The starting design is a 94-residue minibinder against 8-oxo-dGTP diphosphatase from Cytophagia. All structures and binding effects here are computed, not measured, and may be mistaken.

Target: MAIPPESSKKIVVVPCAIFEKDGCVFSAQRKEGMSLALKWEFPGGKVDEGETEIEALHREIMEELSVEIEIGVRLEPAYKEDPNRIICLVPYVCRMLTSPIVLTEHQQYKWVRLEEVHKLDWAEADLEVIETFLHYLDVSKLRRHKTKLKC

Starting binder: QEEEEDYSDEILRIYSLLKRLAAEKGLSEEMIEVVEEIFEDEENELTQAMYLLRLLRAIERNPSPEGLREFLERFRRKRAIEEEMERAEREEQQ

The two are predicted to dock like this:
């Protein structure tokens, strides 16, 4: 006899990719006519049954941007609680390995300067991901002072 | 062979700043409680460093015991969610 879960909400795991290049981050705009229409987000998607977060991220980025990627560090997730579920947005710092970018599910994309990143109309959960990434960059600056090379 | 990066220097530097700021604001006991829980519950050094930096910034913006309690509650909530995810993964394997 199984006892139904009490008050537990379903957790939906959504890995996403942060691409940083030359002081800019990559953002993609959601299409018109959908929930959160025209909001900007880090690309990614829900983990399918039998997939790891990393496998899902490779699949979603290939589907959405048509590029191969190198997946690096996993950053702390952003959580958004809805009445029926918890969305767990899991950011990974990534690098694009191929070009060009060909969008399949988004309206457009931008490489946005970090100092202007708050000018985009980001989806609410993605705002927390931005804050996490900025802290990651600050920690990374501490390491770069020790290992910076000059040519 | 060693794939995982060592962030102990970064952790020590941020913690030194935390101790100084918390002492200036009369929050040393509250800060220590949060830091101890971070180190007990999080094993990844990069993630530890990032939580310490978030704590430093939280004290800079709102130097109050209430602010630190809110920080700790958010940290605990995140840990509880992650533990539930890990438990669910183990159950699916068997």
């Amino acid at each position: 006899m199984a006892i139904p879960p009490e008050s537990s909400k379903k957790i939906v795991v959504v890995p996403c990719a942060i691409f940083e290049k030359d002081g800019c981050v990559f953002s993609a705009q959601r299409k018109e006519g959908m929930s959160l229409a025209l909001k900007w987000e880090f690309p990614g998607g829900k983990v399918d049954e039998g997939e790891t977060e990393i496998e899902a991220l490779h699949r979603e980025i290939m589907e959405e941007l048509s590029v191969e990627i190198e997946i690096g560090v996993r950053l702390e997730p952003a959580y958004k609680e809805d009445p029926n579920r918890i969305i767990c947005l899991v950011p990974y710092v990534c690098r694009m390995l191929t070009s060009p970018i060909v969008l399949t599910e988004h309206q457009q994309y931008k490489w946005v300067r970090l100092e202007e990143v708050h000018k985009l109309d980001w989806a609410e959960a993605d705002l927390e991901v931005i804050e996490t990434f900025l802290h990651y960059l600050d920690v990374s600056k501490l390491r770069r002072h020790k290992t910076k090379l000059k040519c | 062979q060693e794939e995982e990066e060592d962030y102990s220097d970064e952790i020590l530097r941020i913690y030194s700043l935390l101790k100084r700021l918390a002492a200036e604001k009369g929050l040393s006991e509250e800060m220590i409680e949060v830091v101890e829980e971070i180190f007990e519950d999080e094993e990844n050094e990069l993630t530890q460093a990032m939580y310490l930096l978030r704590l430093l910034r939280a004290i800079e913006r709102n130097p109050s015991p209430e602010g630190l309690r809110e920080f700790l509650e958010r940290f605990r909530r995140k840990r509880a969610i992650e533990e539930e995810m890990e438990r669910a993964e183990r159950e699916e394997q068997q």

The binder's opening loop and helix 1 lie against target Val139, Leu142 and Arg143. Helix 3 covers target His135 and Tyr136 and reaches the loop residue Glu76. Helix 4 rests on a largely hydrophobic strand surface that includes target Ile11, Val13, Tyr79 and Cys88. Each step alters the best design so far, called the template.

## Step 1

Problem: Swap isoleucine 14 to leucine, glutamate 43 to proline and tyrosine 51 to tryptophan. Which is predicted to bind more tightly, variant or template?

Solution: The variant, which becomes the template. On helix 3, Trp51 keeps tyrosine's contact with target Glu76 and adds a hydrogen bond, plausibly because its ring NH suits the carboxylate. Leu14 still meets target Leu142, and loop position 43 has no lasting partner. No swap earns sole credit.

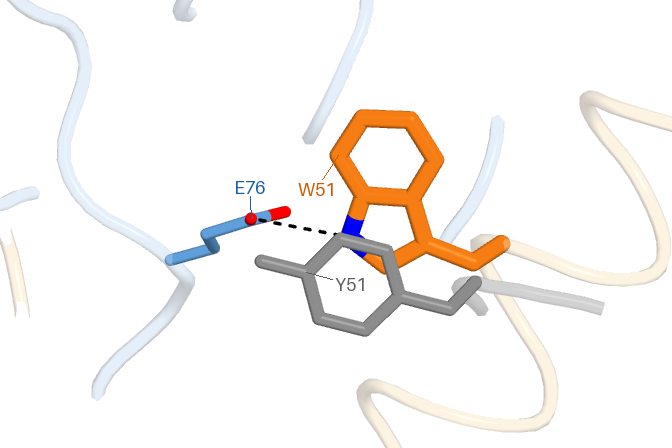
Tyrosine 51 (gray, old) to tryptophan (orange, new), with target Glu76 (blue). Each close-up shows one of several predicted models, with close polar atoms joined by dashes; the description keeps to bonds found in a majority of the models.

## Step 2

Problem: Is binding expected to be better with methionine 50 to leucine and tryptophan 51 to histidine?

Solution: No, far worse. On helix 3, Leu50 trades target Thr132 for Val139. His51 still touches target Glu76 but loses the hydrogen bond, perhaps because its smaller ring positions the donor poorly.

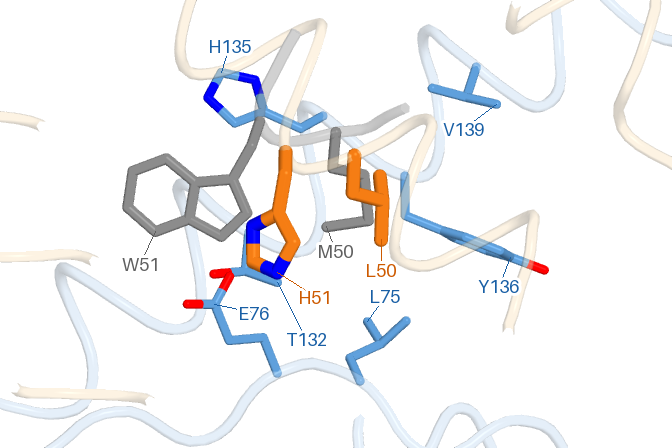
Methionine 50 to leucine and tryptophan 51 to histidine, with target Glu76, Thr132 and Val139.

## Step 3

Problem: Do tyrosine 7 to phenylalanine and arginine 13 to aspartate improve predicted binding, or are they a liability?

Solution: Neither; they are about neutral, and the template stays. In the opening loop, Phe7 loses a hydrogen bond to target Arg143 but still lies against it and Val139, suggesting the ring matters more than the hydroxyl. Position 13 only grazes the target either way.

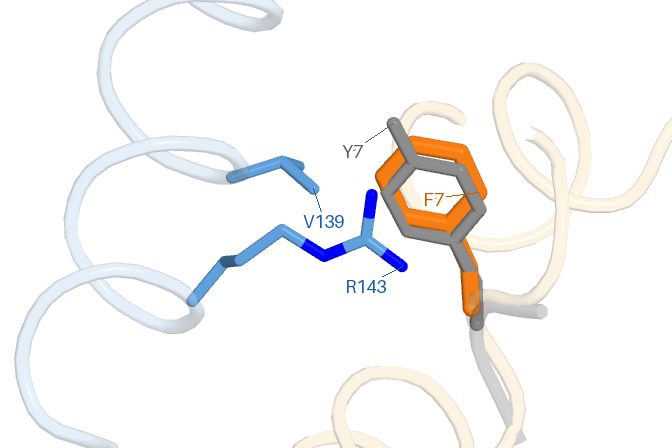
Tyrosine 7 to phenylalanine, with target Val139 and Arg143.

## Step 4

Problem: Is the variant with leucine 46 to methionine and glutamate 84 to arginine predicted to be the better binder?

Solution: No, much worse. On helix 3, Met46 reaches beyond target Tyr136 to Val73 and Leu75. On helix 4, Arg84 gains hydrogen bonds to the target backbone at Ser7 and Lys9. However, binder Tyr7, Arg54 and Lys78 lose polar contacts, which may outweigh those gains.

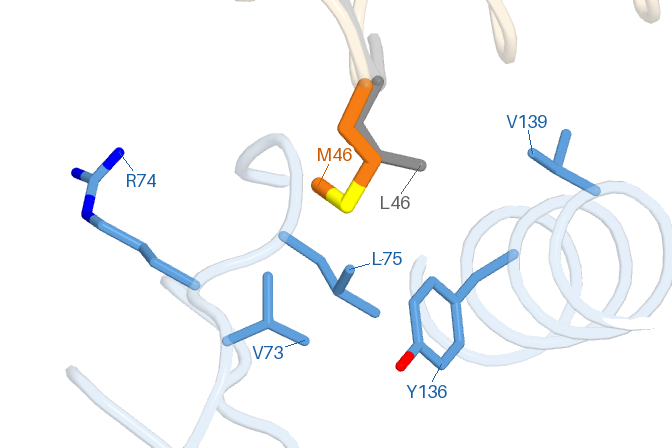
Leucine 46 to methionine, with target Val73, Leu75 and Tyr136.

## Step 5

Problem: State how methionine 50 to leucine and methionine 85 to tyrosine alter the modelled interaction.

Solution: It is greatly diminished. On helix 4, Tyr85 hydrogen-bonds to target Glu53 but leaves Ile11, Pro77 and Cys88, so its hydroxyl may draw it off the hydrophobic patch. Leu50 again loses target Thr132, and the two effects cannot be separated.

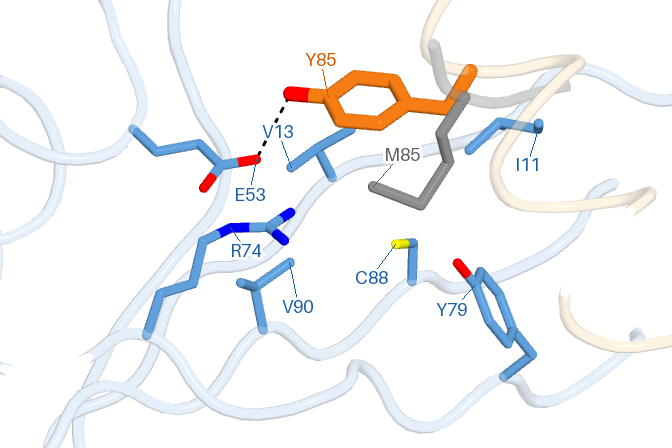
Methionine 85 to tyrosine, with target Ile11, Val13, Glu53 and Cys88.

## Step 6

Problem: Swap tyrosine 7 to threonine and glutamate 10 to glutamine. Does variant or template have the tighter predicted binding?

Solution: The template, by far. Thr7 lets go of target Val139 and Arg143, probably being too short to replace a ring. Gln10, on helix 1, keeps target Arg143 but loses Leu142, and lacks the negative charge that complements arginine.

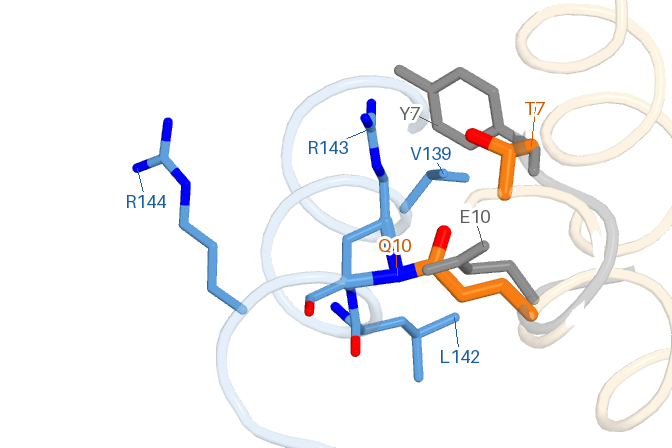
Tyrosine 7 to threonine and glutamate 10 to glutamine, with target Val139, Leu142 and Arg143.

## Step 7

Problem: Is modelled binding better with leucine 46 to methionine and leucine 53 to tyrosine?

Solution: No, far worse. These helix 3 leucines touch target Tyr136 and His135, respectively. The variant cannot be placed reliably on the target, so no new contacts are available to explain the result.

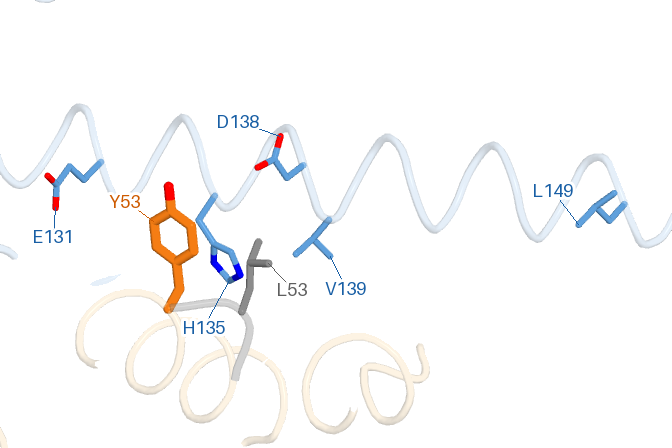
Leucine 53 to tyrosine, with target His135, Asp138 and Val139.

## Step 8

Problem: Are aspartate 6 to tryptophan and isoleucine 81 to valine expected to help or hinder binding?

Solution: They hinder it severely. In the loop, Trp6 leans on target Arg143 but forfeits the backbone hydrogen bond. The smaller Val81, on helix 4, still meets target Tyr79. Binder Arg54 and Lys78 also lose polar contacts, possibly adding to the cost.

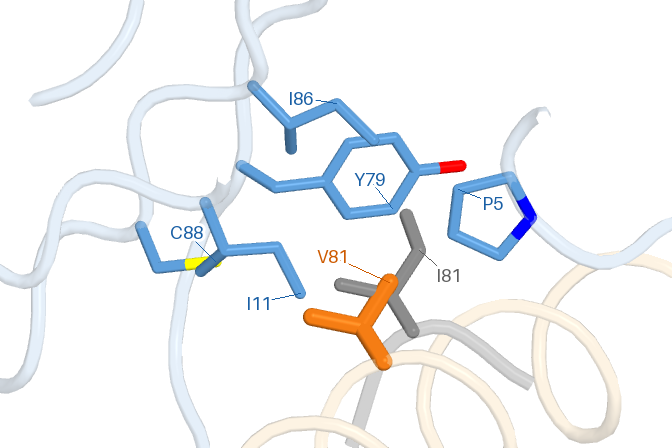
Isoleucine 81 to valine, with target Ile11, Tyr79 and Ile86.

## Step 9

Problem: Do glutamate 5 to tryptophan, arginine 13 to glutamate and tryptophan 51 to lysine give a better predicted binder?

Solution: No, a much worse one, and the binder shifts position. Loop residue 5 loses its salt bridge to target Arg143, and Glu13 has no stable partner. Lys51, despite its complementary charge, touches target Glu76 without replacing tryptophan's hydrogen bond.

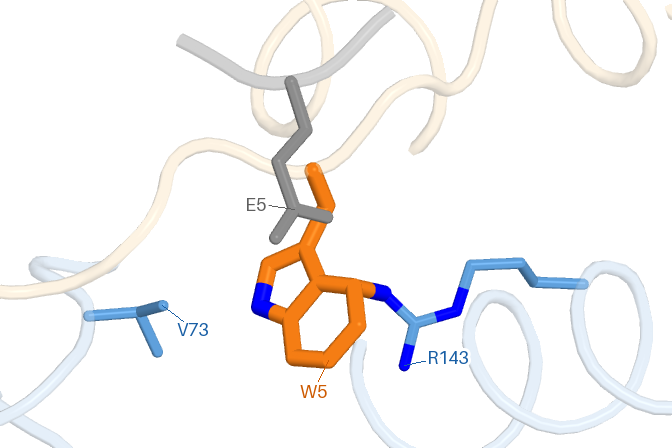
Glutamate 5 to tryptophan, with target Val73 and Arg143.

## Step 10

Problem: How do isoleucine 81 to leucine and methionine 85 to phenylalanine alter the computed interaction?

Solution: It is enhanced, and both swaps enter the template. Leu81 stays against target Tyr79. Phe85 keeps target Ile11, Val13 and Cys88 while exchanging Pro77 for Tyr79. A ring without tyrosine's hydroxyl seems to suit this nonpolar surface, though Leu81 may contribute.

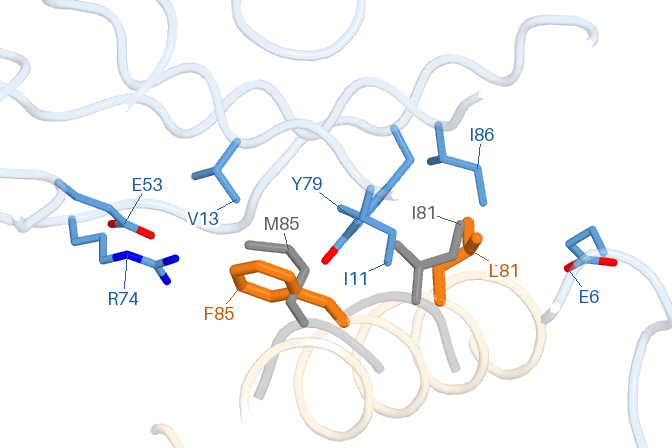
Isoleucine 81 to leucine and methionine 85 to phenylalanine, with target Ile11, Val13 and Tyr79.

## Step 11

Problem: Swap aspartate 9 to valine, leucine 46 to methionine and arginine 87 to alanine. Which is expected to bind more tightly, variant or template?

Solution: The template, by a wide margin. Val9, on helix 1, cannot keep aspartate's salt bridge to target Lys146. Met46 adds target Val73, while position 87 stays off the interface. Methionine 46 again accompanies a large loss, perhaps because its flexible chain fits less well than leucine.

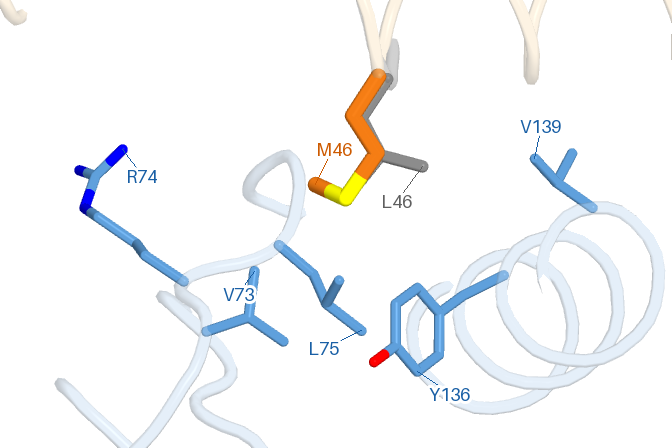
Leucine 46 to methionine, with target Val73 and Tyr136.

## Step 12

Problem: Is predicted binding better with glutamate 40 to arginine and glutamate 84 to arginine?

Solution: No, about the same, so neither is kept. Position 40, on helix 2, has no consistent partner before or after. Arg84 gives up target Ser7 and merely brushes Lys9, Ile11 and Ile86.

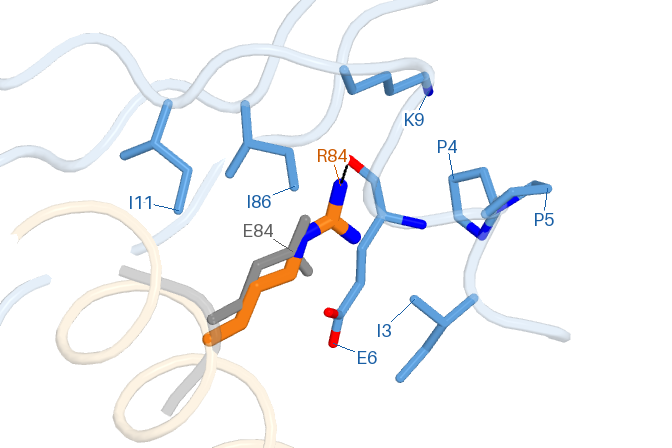
Glutamate 84 to arginine, with target Lys9, Ile11 and Ile86.

## Step 13

Problem: Are glutamate 2 to proline and leucine 17 to methionine an asset or a liability for modelled binding?

Solution: Neither; they are roughly neutral, and the template stands. These positions, in the opening loop and helix 1, do not engage the target in either form. Contact changes elsewhere apparently balance out.

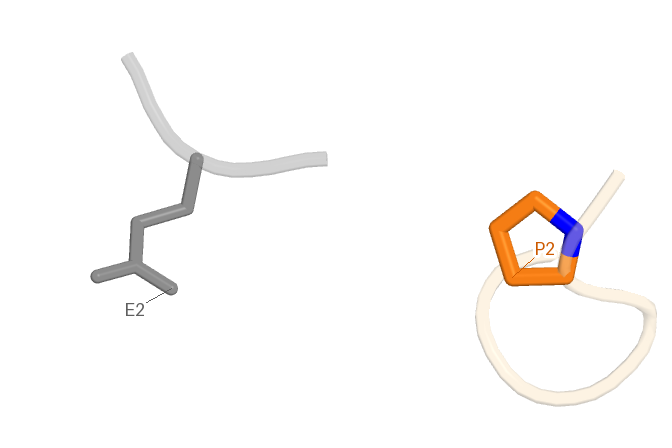
Glutamate 2 to proline, with the old binder overlaid on the new pose and no target residue near enough to draw.

## Step 14

Problem: Is the variant with arginine 79 to glutamine and glutamate 84 to arginine predicted to bind better?

Solution: No, worse. Arg84 hydrogen-bonds to the target backbone at Ser7 and Lys9, and binder position 79, on helix 4, has no regular partner either way. Binder Asp9 loses its salt bridge to target Lys146, which may contribute.

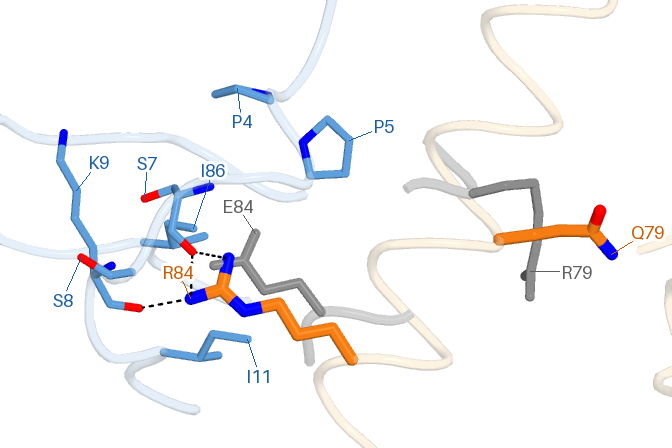
Arginine 79 to glutamine and glutamate 84 to arginine, with target Ser7, Lys9 and Ile11.

## Step 15

Problem: State how threonine 47 to isoleucine, alanine 80 to valine and glutamate 84 to arginine alter the predicted interaction.

Solution: It is sharply diminished. On helix 3, Ile47 only skims target Glu76, where threonine sat closely, and binder Lys78 loses its salt bridge there. A nonpolar neighbour may suit that carboxylate poorly. Val80 newly grazes target Ile3, and Arg84 bonds to the backbone of target Ser7.

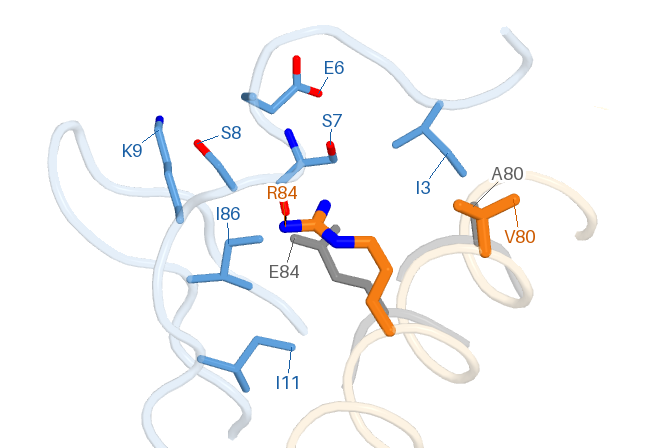
Alanine 80 to valine and glutamate 84 to arginine, with target Ile3 and Ser7.

## Step 16

Problem: Swap methionine 50 to isoleucine and glutamate 84 to arginine. Which has the tighter computed binding, variant or template?

Solution: The variant, and both swaps are kept. Arg84 retains target Ser7, adds Ile11 and hydrogen-bonds to the Ser7 and Lys9 backbone. Ile50 holds target His135 and Tyr136 but loses Thr132, as leucine does, so contacts do not explain their different outcomes. Arg84 brings no overall gain in earlier combinations, which suggests, without proving, that isoleucine's shape helps.

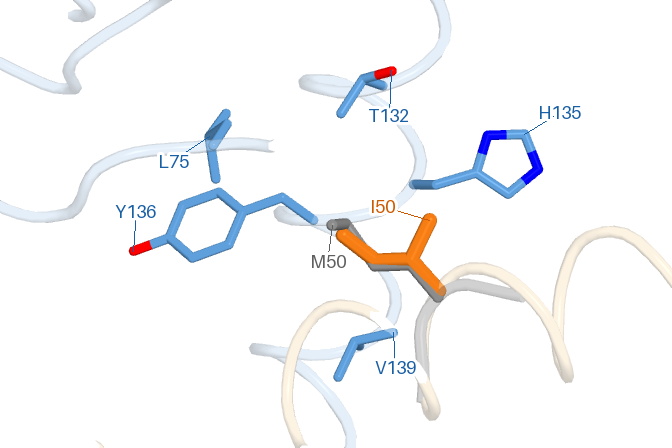
Methionine 50 to isoleucine, with target Thr132, His135 and Tyr136.

## What the predictions favor

The best design carries the swaps from steps 1, 10 and 16. It has a confidently modelled interface and is predicted to bind far better than the start.

Final binder: QEEEEDYSDEILRLYSLLKRLAAEKGLSEEMIEVVEEIFEDEPNELTQAIWLLRLLRAIERNPSPEGLREFLERFRRKRALEERFERAEREEQQ

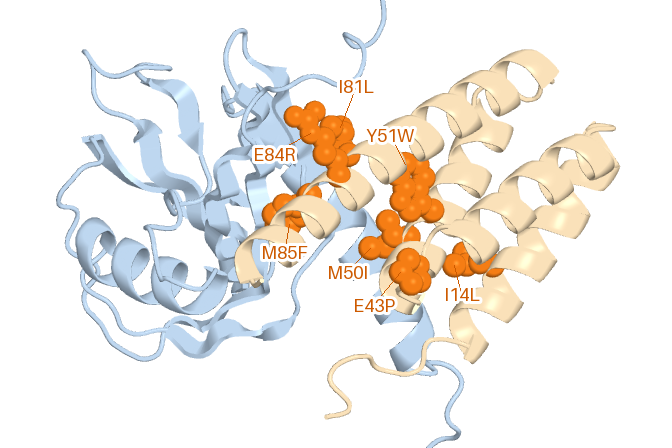
The final complex, with the target pale blue, the binder pale orange and side chains changed from the start as orange spheres.

The predictions favor hydrophobic side chains in two places: binder Leu46, Ile50 and Leu53 against target His135 and Tyr136, and binder Leu81 and Phe85 on the strand surface around target Tyr79. Near target Glu76, they favor hydrogen-bond donors and positive charges, supplied by binder Trp51, Arg54 and Lys78. Near target Arg143, they favor an aromatic ring at binder position 7 with acidic neighbours. Binder Arg84 can reach the target backbone, but its value appears to depend on context.

They disfavor designs with methionine at binder position 46, leucine at 50, histidine or lysine at 51, tyrosine at 85 or threonine at 7, although none of these is tested alone. Added contacts do not guarantee better predicted binding, especially when existing salt bridges and hydrogen bonds are lost.